The target was a PepSY domain-containing protein from Rhodobacterales.

Target sequence: MKTLLAAATTLCLLAQVAHAQDDDAPSPEAVERIMTMLSEMRCEMSPDDIEVEDEGGYDLDDVICEDQGQMDIKLDADFNEVSRRLE

Starting nanobody, numbered sequentially along its chain: EVQLVESGGGLVKPGGSLRLSCAASGFTISIYGLAWFRQAPGKEREFVSAISVLGRTDYADSVKGRFTISRDNAKNSLYLQMNSLRAEDTAVYYCAAGYLWGKNVSDIKIHVWGQGTLVTVSS

Computed backbone of the complex, before any changes:
Amino acid sequence: MKTLLAAATTLCLLAQVAHAQDDDAPSPEAVERIMTMLSEMRCEMSPDDIEVEDEGGYDLDDVICEDQGQMDIKLDADFNEVSRRLE
Amino acid sequence: EVQLVESGGGLVKPGGSLRLSCAASGFTISIYGLAWFRQAPGKEREFVSAISVLGRTDYADSVKGRFTISRDNAKNSLYLQMNSLRAEDTAVYYCAAGYLWGKNVSDIKIHVWGQGTLVTVSS
Repeated sequence: MKTLLAAATTLCLLAQVAHAQDDDAPSPEAVERIMTMLSEMRCEMSPDDIEVEDEGGYDLDDVICEDQGQMDIKLDADFNEVSRRLE
Repeated sequence: EVQLVESGGGLVKPGGSLRLSCAASGFTISIYGLAWFRQAPGKEREFVSAISVLGRTDYADSVKGRFTISRDNAKNSLYLQMNSLRAEDTAVYYCAAGYLWGKNVSDIKIHVWGQGTLVTVSS
């Protein structure tokens, strides 16, 4: 039943339906933390464009920021910005 | 428990107006894209409007100029102001939350659906 699969997914809202072999997917907690940080910066992105790096940091692709356009942002494992690249 | 609950539906005459509300509970809408969909009897659920985290909006062609989507993050709520209603707007309206799938606001991947509120436009 899809509701049983939803129980295996992260509380339905954020990490929906079992992801088919997506080892780069961030945890639901990381997604919420990153999306909250971006919202405070007046930015938004698709969580599907968050990649977890082998050493625990995050690559944020295609971030759209109000009045700044599109960029890529790298975060360390503690969610500190390491770099950004404007488009 | 994560929920979206619509209200404000009802019976209205053609040319009239309604304001739909959607209250979220169990999560904070501030980091999500939000949308309205509708389903008329015997038809597939169709996109009506969406609003991104940054407030960018999109509308189905059939409702542009008549409907206005808005969000109030402080009240954890989404709204749809519907003006100049027509018989073809009769449908169950669903509130929805999710994340952008691509760069267009209408390309939203829905994770949470509301239960729906009926809007009937009839003489």

All structures and binding outcomes here were predicted, and none was checked by experiment.

The first candidate put Trp101Pro into CDR3 of the starting nanobody, which served as the reference, the best design so far. The tryptophan had only grazed target Ser46 and Asp48. Computed binding stayed about level, and the substitution was not kept. Proline brushed Ser46, the binder shifted, and its Lys109 formed a salt bridge with Asp48, evidently without a net benefit.

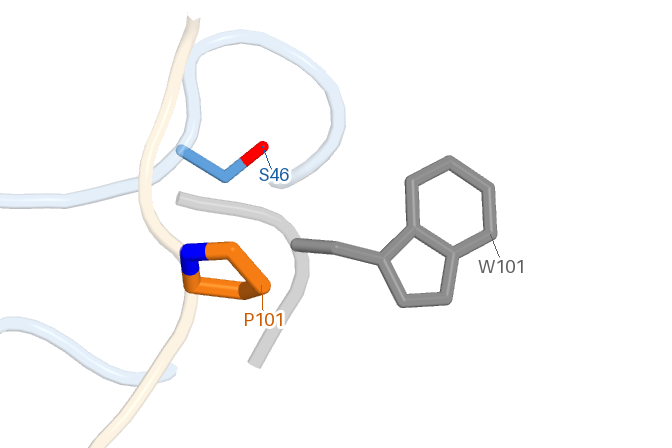
Trp101Pro near target Ser46, with the old binder overlaid on the new pose, the old side chain in gray, the new one in orange and the target in blue. Dashes in these pictures mark polar contacts in a single prediction; the text goes by what most predictions agree on, which may be fewer bonds.

Val53His changed a CDR2 residue whose backbone hydrogen-bonded to target Glu44. Predicted affinity was much lower, and the binder could not be placed with confidence. A backbone bond needs a close approach, which the larger histidine may have obstructed.

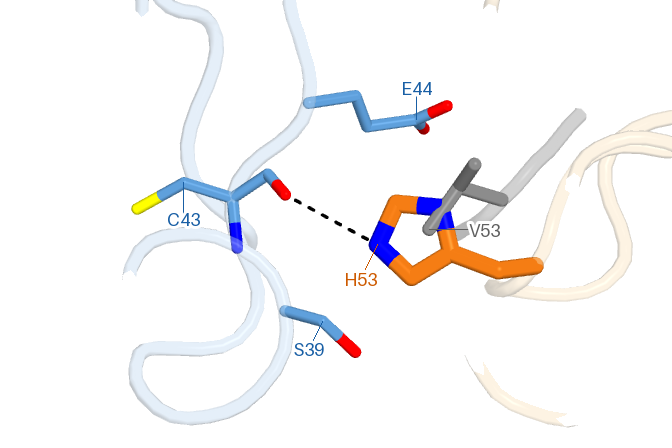
Val53His with target Ser39, Cys43 and Glu44.

The next candidate combined Ser30Arg in CDR1 with Tyr99Pro in CDR3. The serine had lightly touched target Ser39, while the tyrosine lay against target Val31, Met35 and Pro47. The pair was predicted to weaken binding, and no reliable pose emerged. Taking an aromatic ring off that hydrophobic patch was a plausible cause, though the arginine could also have contributed.

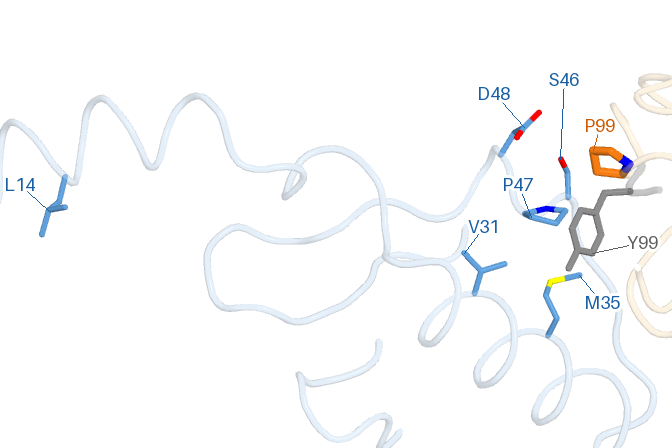
Tyr99Pro with target Leu14, Val31, Met35, Ser46, Pro47 and Asp48.

Ile31Met came together with Trp101Gly. The CDR1 isoleucine had rested on Met35 and Thr36 in a target helix, and the tryptophan had skimmed target Ser46 and Asp48. Predicted affinity hardly moved, so the reference stood. In a shifted pose, methionine met target Thr36 and Ser39, and glycine grazed Ser46. Binder Leu54 also reached target Cys65, and binder Lys109 paired with Asp48. The substitutions may have been neutral or may have offset each other.

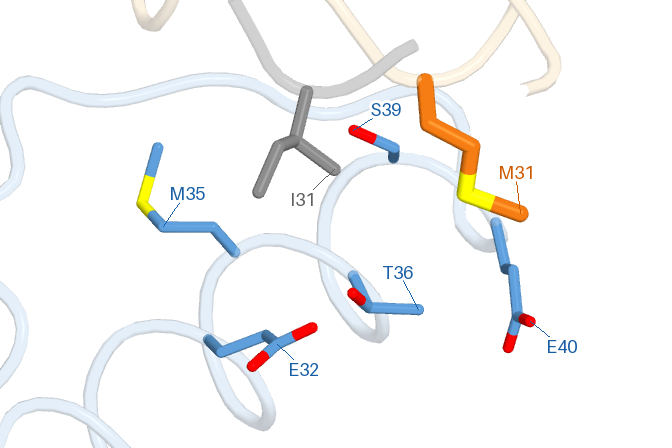
Ile31Met with target Glu32, Met35, Thr36, Ser39 and Glu40.

Another candidate paired Tyr32Arg with Arg56Ser. The CDR1 tyrosine had no consistent partner on the target, whereas the CDR2 arginine formed a salt bridge with target Glu44. Computed binding went down, and the binder's placement became uncertain. Loss of the charge pair seemed a likely reason, but this candidate could not separate the two substitutions.

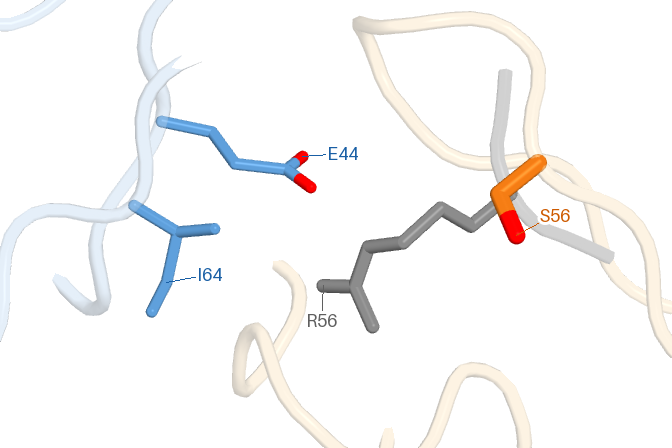
Arg56Ser with target Glu44 and Ile64.

Trp101Ser placed a small polar side chain where the tryptophan had made glancing contact with target Ser46 and Asp48. Computed binding went up sharply, and this candidate became the reference. Serine touched the same residues just as lightly, but binder Leu100 now settled against Ser46 and binder Lys109 bridged to Asp48. That bridge had also appeared with proline and glycine, so it could hardly explain the gain alone. Serine may have removed awkward bulk beside a polar target loop without proline's rigidity or glycine's looseness.

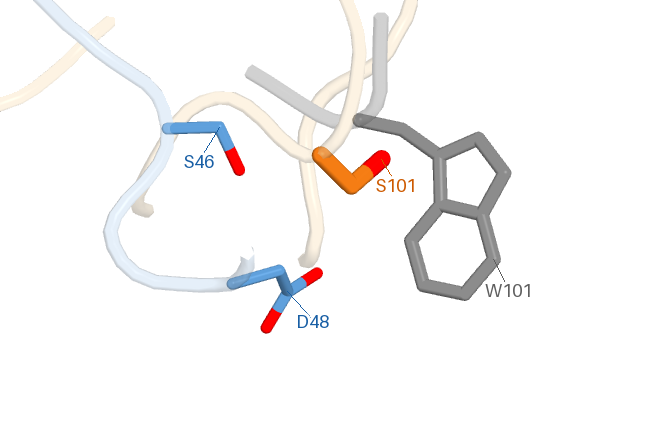
Trp101Ser with target Ser46 and Asp48.

On this new background, Val53Lys and Leu54Tyr altered neighboring CDR2 positions. Both original residues made backbone hydrogen bonds to target Glu44, and the leucine also nestled against target Arg42, Cys43, Glu44, Ile64 and Cys65. The combination was predicted to weaken binding greatly. With no trustworthy pose to inspect, the simplest reading was that one or both larger side chains crowded this close-fitting stretch.

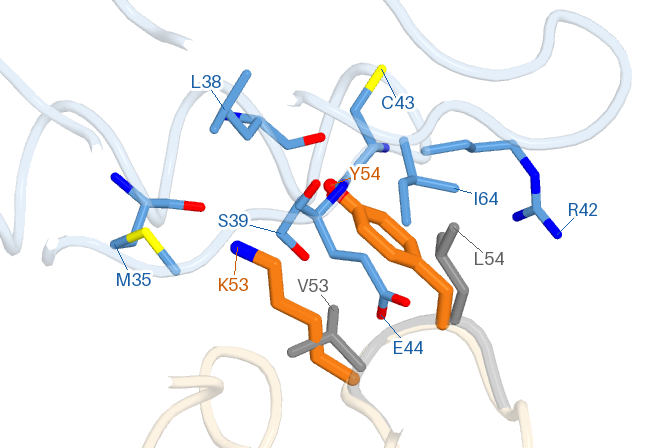
Val53Lys and Leu54Tyr, overlaid on the earlier design's pose, with target Met35, Leu38, Ser39, Arg42, Cys43, Glu44 and Ile64.

Gly102Ser added a side chain to a CDR3 residue that just reached target Ser46. Predicted affinity was higher, and the substitution joined Ser101 in the reference. The new serine still only brushed Ser46. Its neighbor Lys103, however, gained contact with Ile64 on a target strand, while binder Leu100 lost its packing against Ser46. The benefit was probably indirect, with a less flexible residue favoring a useful loop shape.

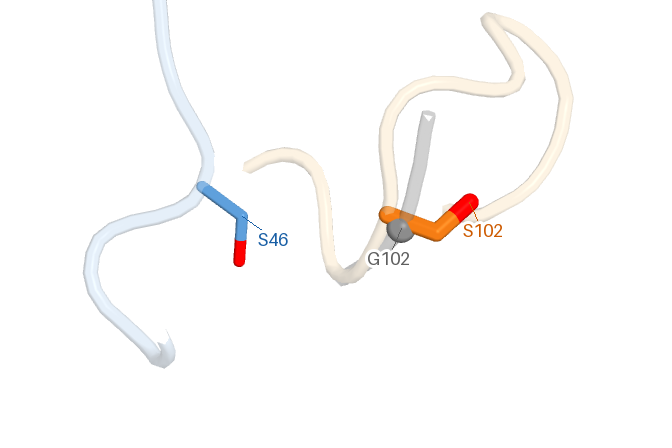
Gly102Ser beside target Ser46.

Ser101Leu then replaced the serine that sat lightly against target Ser46 and Asp48. Computed binding fell steeply. Leucine made the same faint contacts, but the binder moved and its Lys109 lost the salt bridge to Asp48. Taken with the original tryptophan, this suggested that bulky hydrophobic groups fitted poorly beside this polar loop.

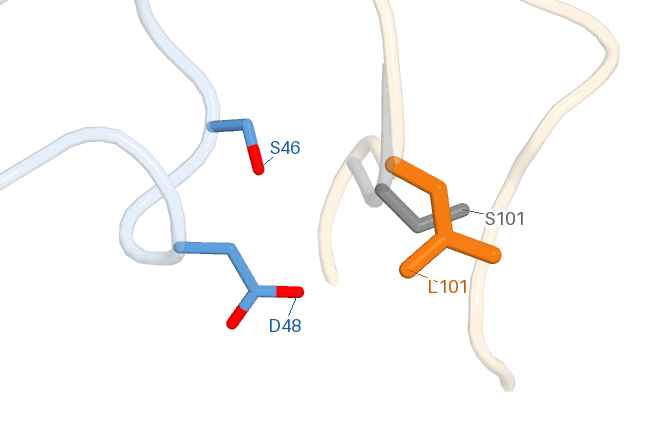
Ser101Leu with target Ser46 and Asp48, the old binder overlaid on the new pose.

One candidate carried both Val53Phe and Lys103Arg. The valine had its backbone bond to target Glu44, and the lysine lay along target Asp62 and Ile64 while hydrogen-bonding to Gln70. Predicted affinity came out far lower, with no dependable binding geometry. The phenyl ring may have been too large, as suspected for histidine, although arginine's broader tip might also have disturbed the lysine's site.

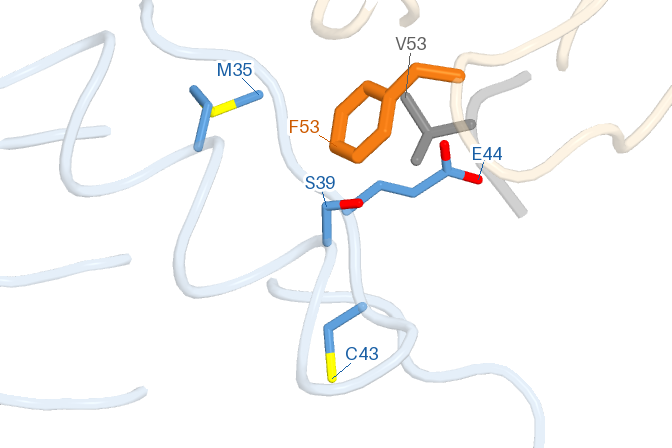
Val53Phe with target Met35, Ser39, Cys43 and Glu44.

Val53Lys was also tried alone, again at the residue whose backbone bonded to target Glu44. It was predicted to weaken binding severely and left the pose unresolved. Lysine thus did harm without the accompanying tyrosine at position 54. Every candidate with histidine, phenylalanine or lysine here had fared badly, pointing to a space suited to something as compact as valine.

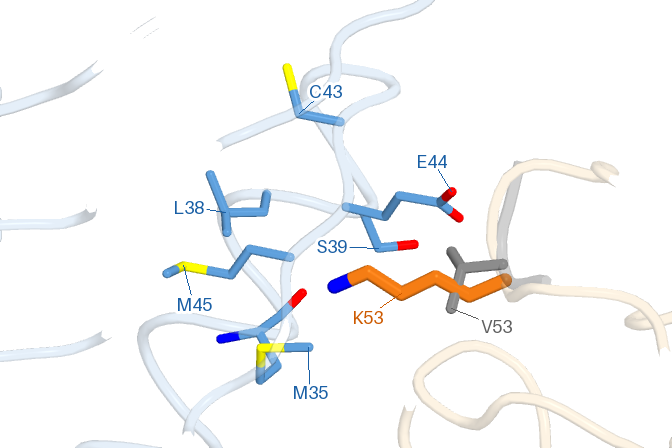
Val53Lys, overlaid on the earlier design's pose, with target Met35, Leu38, Ser39, Cys43, Glu44 and Met45.

Ile31His and Ser52Lys were made together. The isoleucine had covered target Met35 and Thr36, and the CDR2 serine had hydrogen-bonded to target Glu44. Computed binding dropped a long way, and no convincing complex was predicted. Lysine could in principle pair with glutamate, but it may have been too long for the serine's place. Histidine may equally have been a poor match for the helix surface.

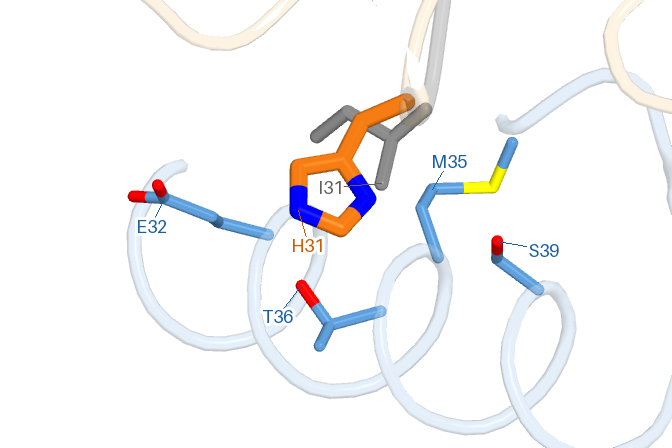
Ile31His, overlaid on the earlier design's pose, with target Glu32, Met35, Thr36 and Ser39.

His111Asp changed a CDR3 residue that had no lasting contact with the target. The result was much lower predicted affinity. The aspartate lay against target Leu13, outside the main site, a contact that did not explain the loss. Adding negative charge near an acidic target, or disturbing the shape of CDR3, might have been responsible.

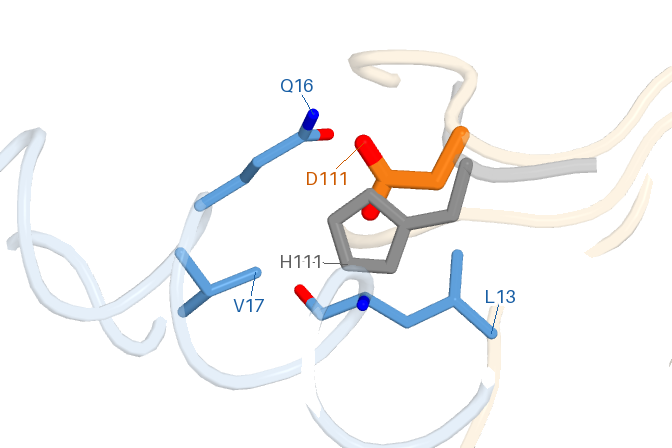
His111Asp with target Leu13, Gln16 and Val17, the old binder overlaid on the new pose.

Leu100Phe introduced an aromatic ring at a CDR3 position with a backbone hydrogen bond to target Ser46. Computed binding went down heavily. Phenylalanine kept that bond, so the contacts offered no clear cause. Its rigid ring may have been harder for the loop to accommodate.

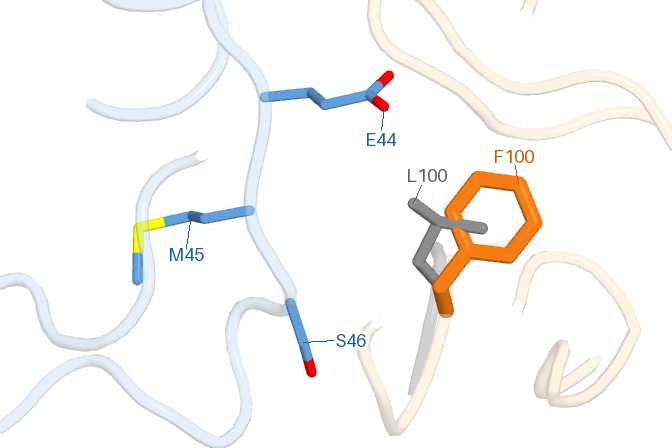
Leu100Phe with target Glu44, Met45 and Ser46.

Arg56Ser returned as a single substitution, replacing the arginine that paired with target Glu44. Predicted affinity was far below that of the reference, and the binder had no well-defined position. This time the loss could be assigned to position 56, most likely because a short, neutral serine could not supply the salt bridge.

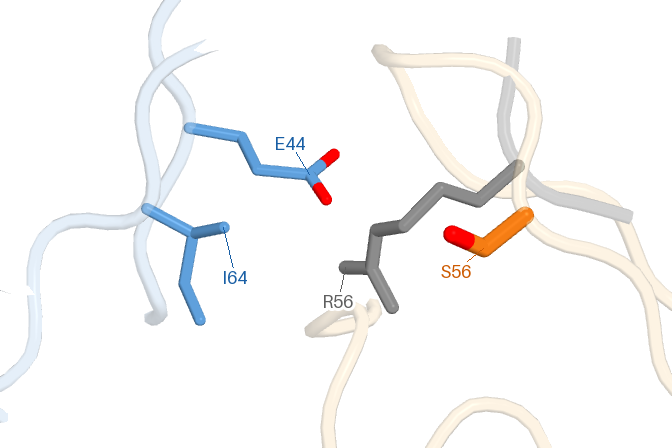
The single substitution Arg56Ser with target Glu44 and Ile64.

Gly33Ala in CDR1 was combined with Lys109Asn in CDR3. The glycine had made no regular target contact, while the lysine held the salt bridge to target Asp48. Together they were predicted to strengthen binding, and both were carried into the reference. Alanine likewise stayed off the target, asparagine only grazed Asp48, and binder Leu100 regained its packing against target Ser46. The bridge was therefore dispensable in this setting. Alanine may have steadied the binder internally, or asparagine may have let CDR3 settle differently, but neither was tested alone.

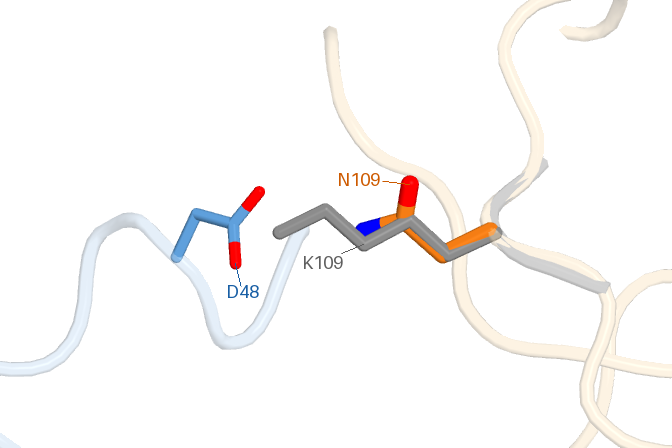
Lys109Asn beside target Asp48, the old binder overlaid on the new pose.

Leu54Met exchanged one hydrophobic side chain for another. In the reference, the leucine fitted against target Arg42, Cys43, Glu44, Ile64, Cys65 and Glu66, with a backbone hydrogen bond to Glu44. Computed binding declined. Methionine retained all of these contacts, leaving the reason unclear, though its more flexible chain may have cost more to hold in place.

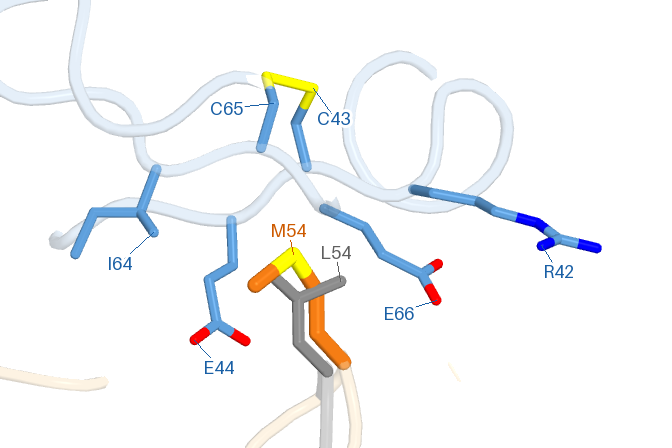
Leu54Met with target Arg42, Cys43, Glu44, Ile64, Cys65 and Glu66.

Leu100Ile moved the branch point of a residue that leaned on target Ser46 and hydrogen-bonded to it through the backbone. This was predicted to weaken binding by a wide margin. Isoleucine kept both interactions and even added contact with target Met45, so lost contacts were not the explanation. As with phenylalanine, the loop's shape may have depended on leucine's particular geometry.

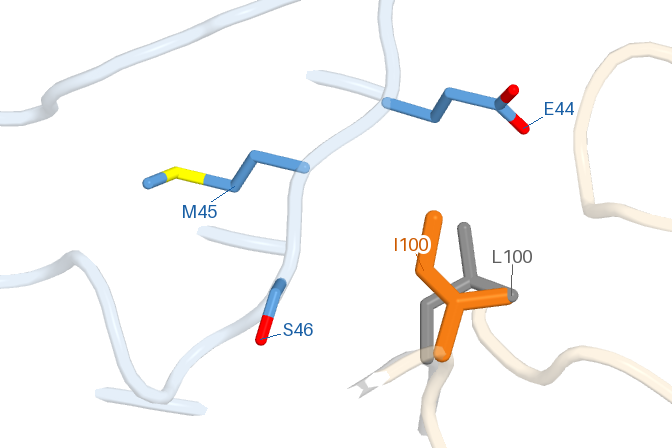
Leu100Ile with target Glu44, Met45 and Ser46.

The best design overall carried Gly33Ala, Trp101Ser, Gly102Ser and Lys109Asn. Its predicted affinity was far higher than that of the starting nanobody, and its interface was modelled with confidence.

Final sequence: EVQLVESGGGLVKPGGSLRLSCAASGFTISIYALAWFRQAPGKEREFVSAISVLGRTDYADSVKGRFTISRDNAKNSLYLQMNSLRAEDTAVYYCAAGYLSSKNVSDINIHVWGQGTLVTVSS

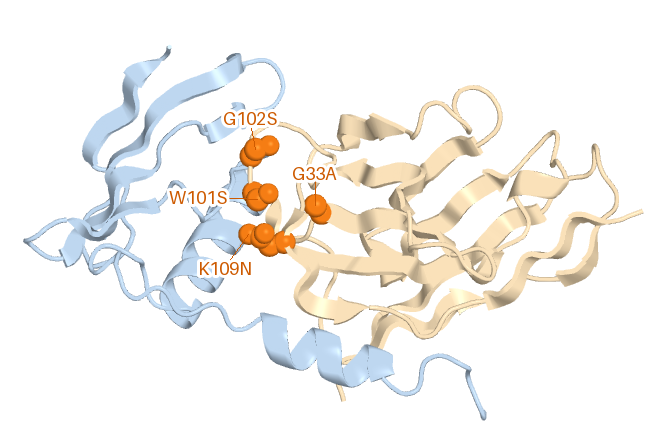
The whole final complex, with the target in pale blue, the binder in pale orange and the side chains that differ from the start as orange spheres.

The predictions favored a binder whose CDR2 closely gripped target Glu44, using a hydrogen bond from Ser52, backbone bonds from compact Val53 and hydrophobic Leu54, and the positive charge of Arg56. Binder Ile31 and Tyr99 supplied aliphatic and aromatic packing around target Met35. In CDR3, leucine was preferred at position 100, beside target Ser46, while the long side chain of Lys103 reached target Asp62, Ile64 and Gln70. Small polar serines suited binder positions 101 and 102, and Ala33 and Asn109 were favored as a pair.

The choices to avoid, by the same predictions, were larger side chains at binder position 53, loss of the arginine at 56, hydrophobic bulk at 101 and aspartate at 111. Even conservative replacements for Leu54 and Leu100 lowered computed binding, suggesting that these positions needed a particular shape as well as a hydrophobic side chain.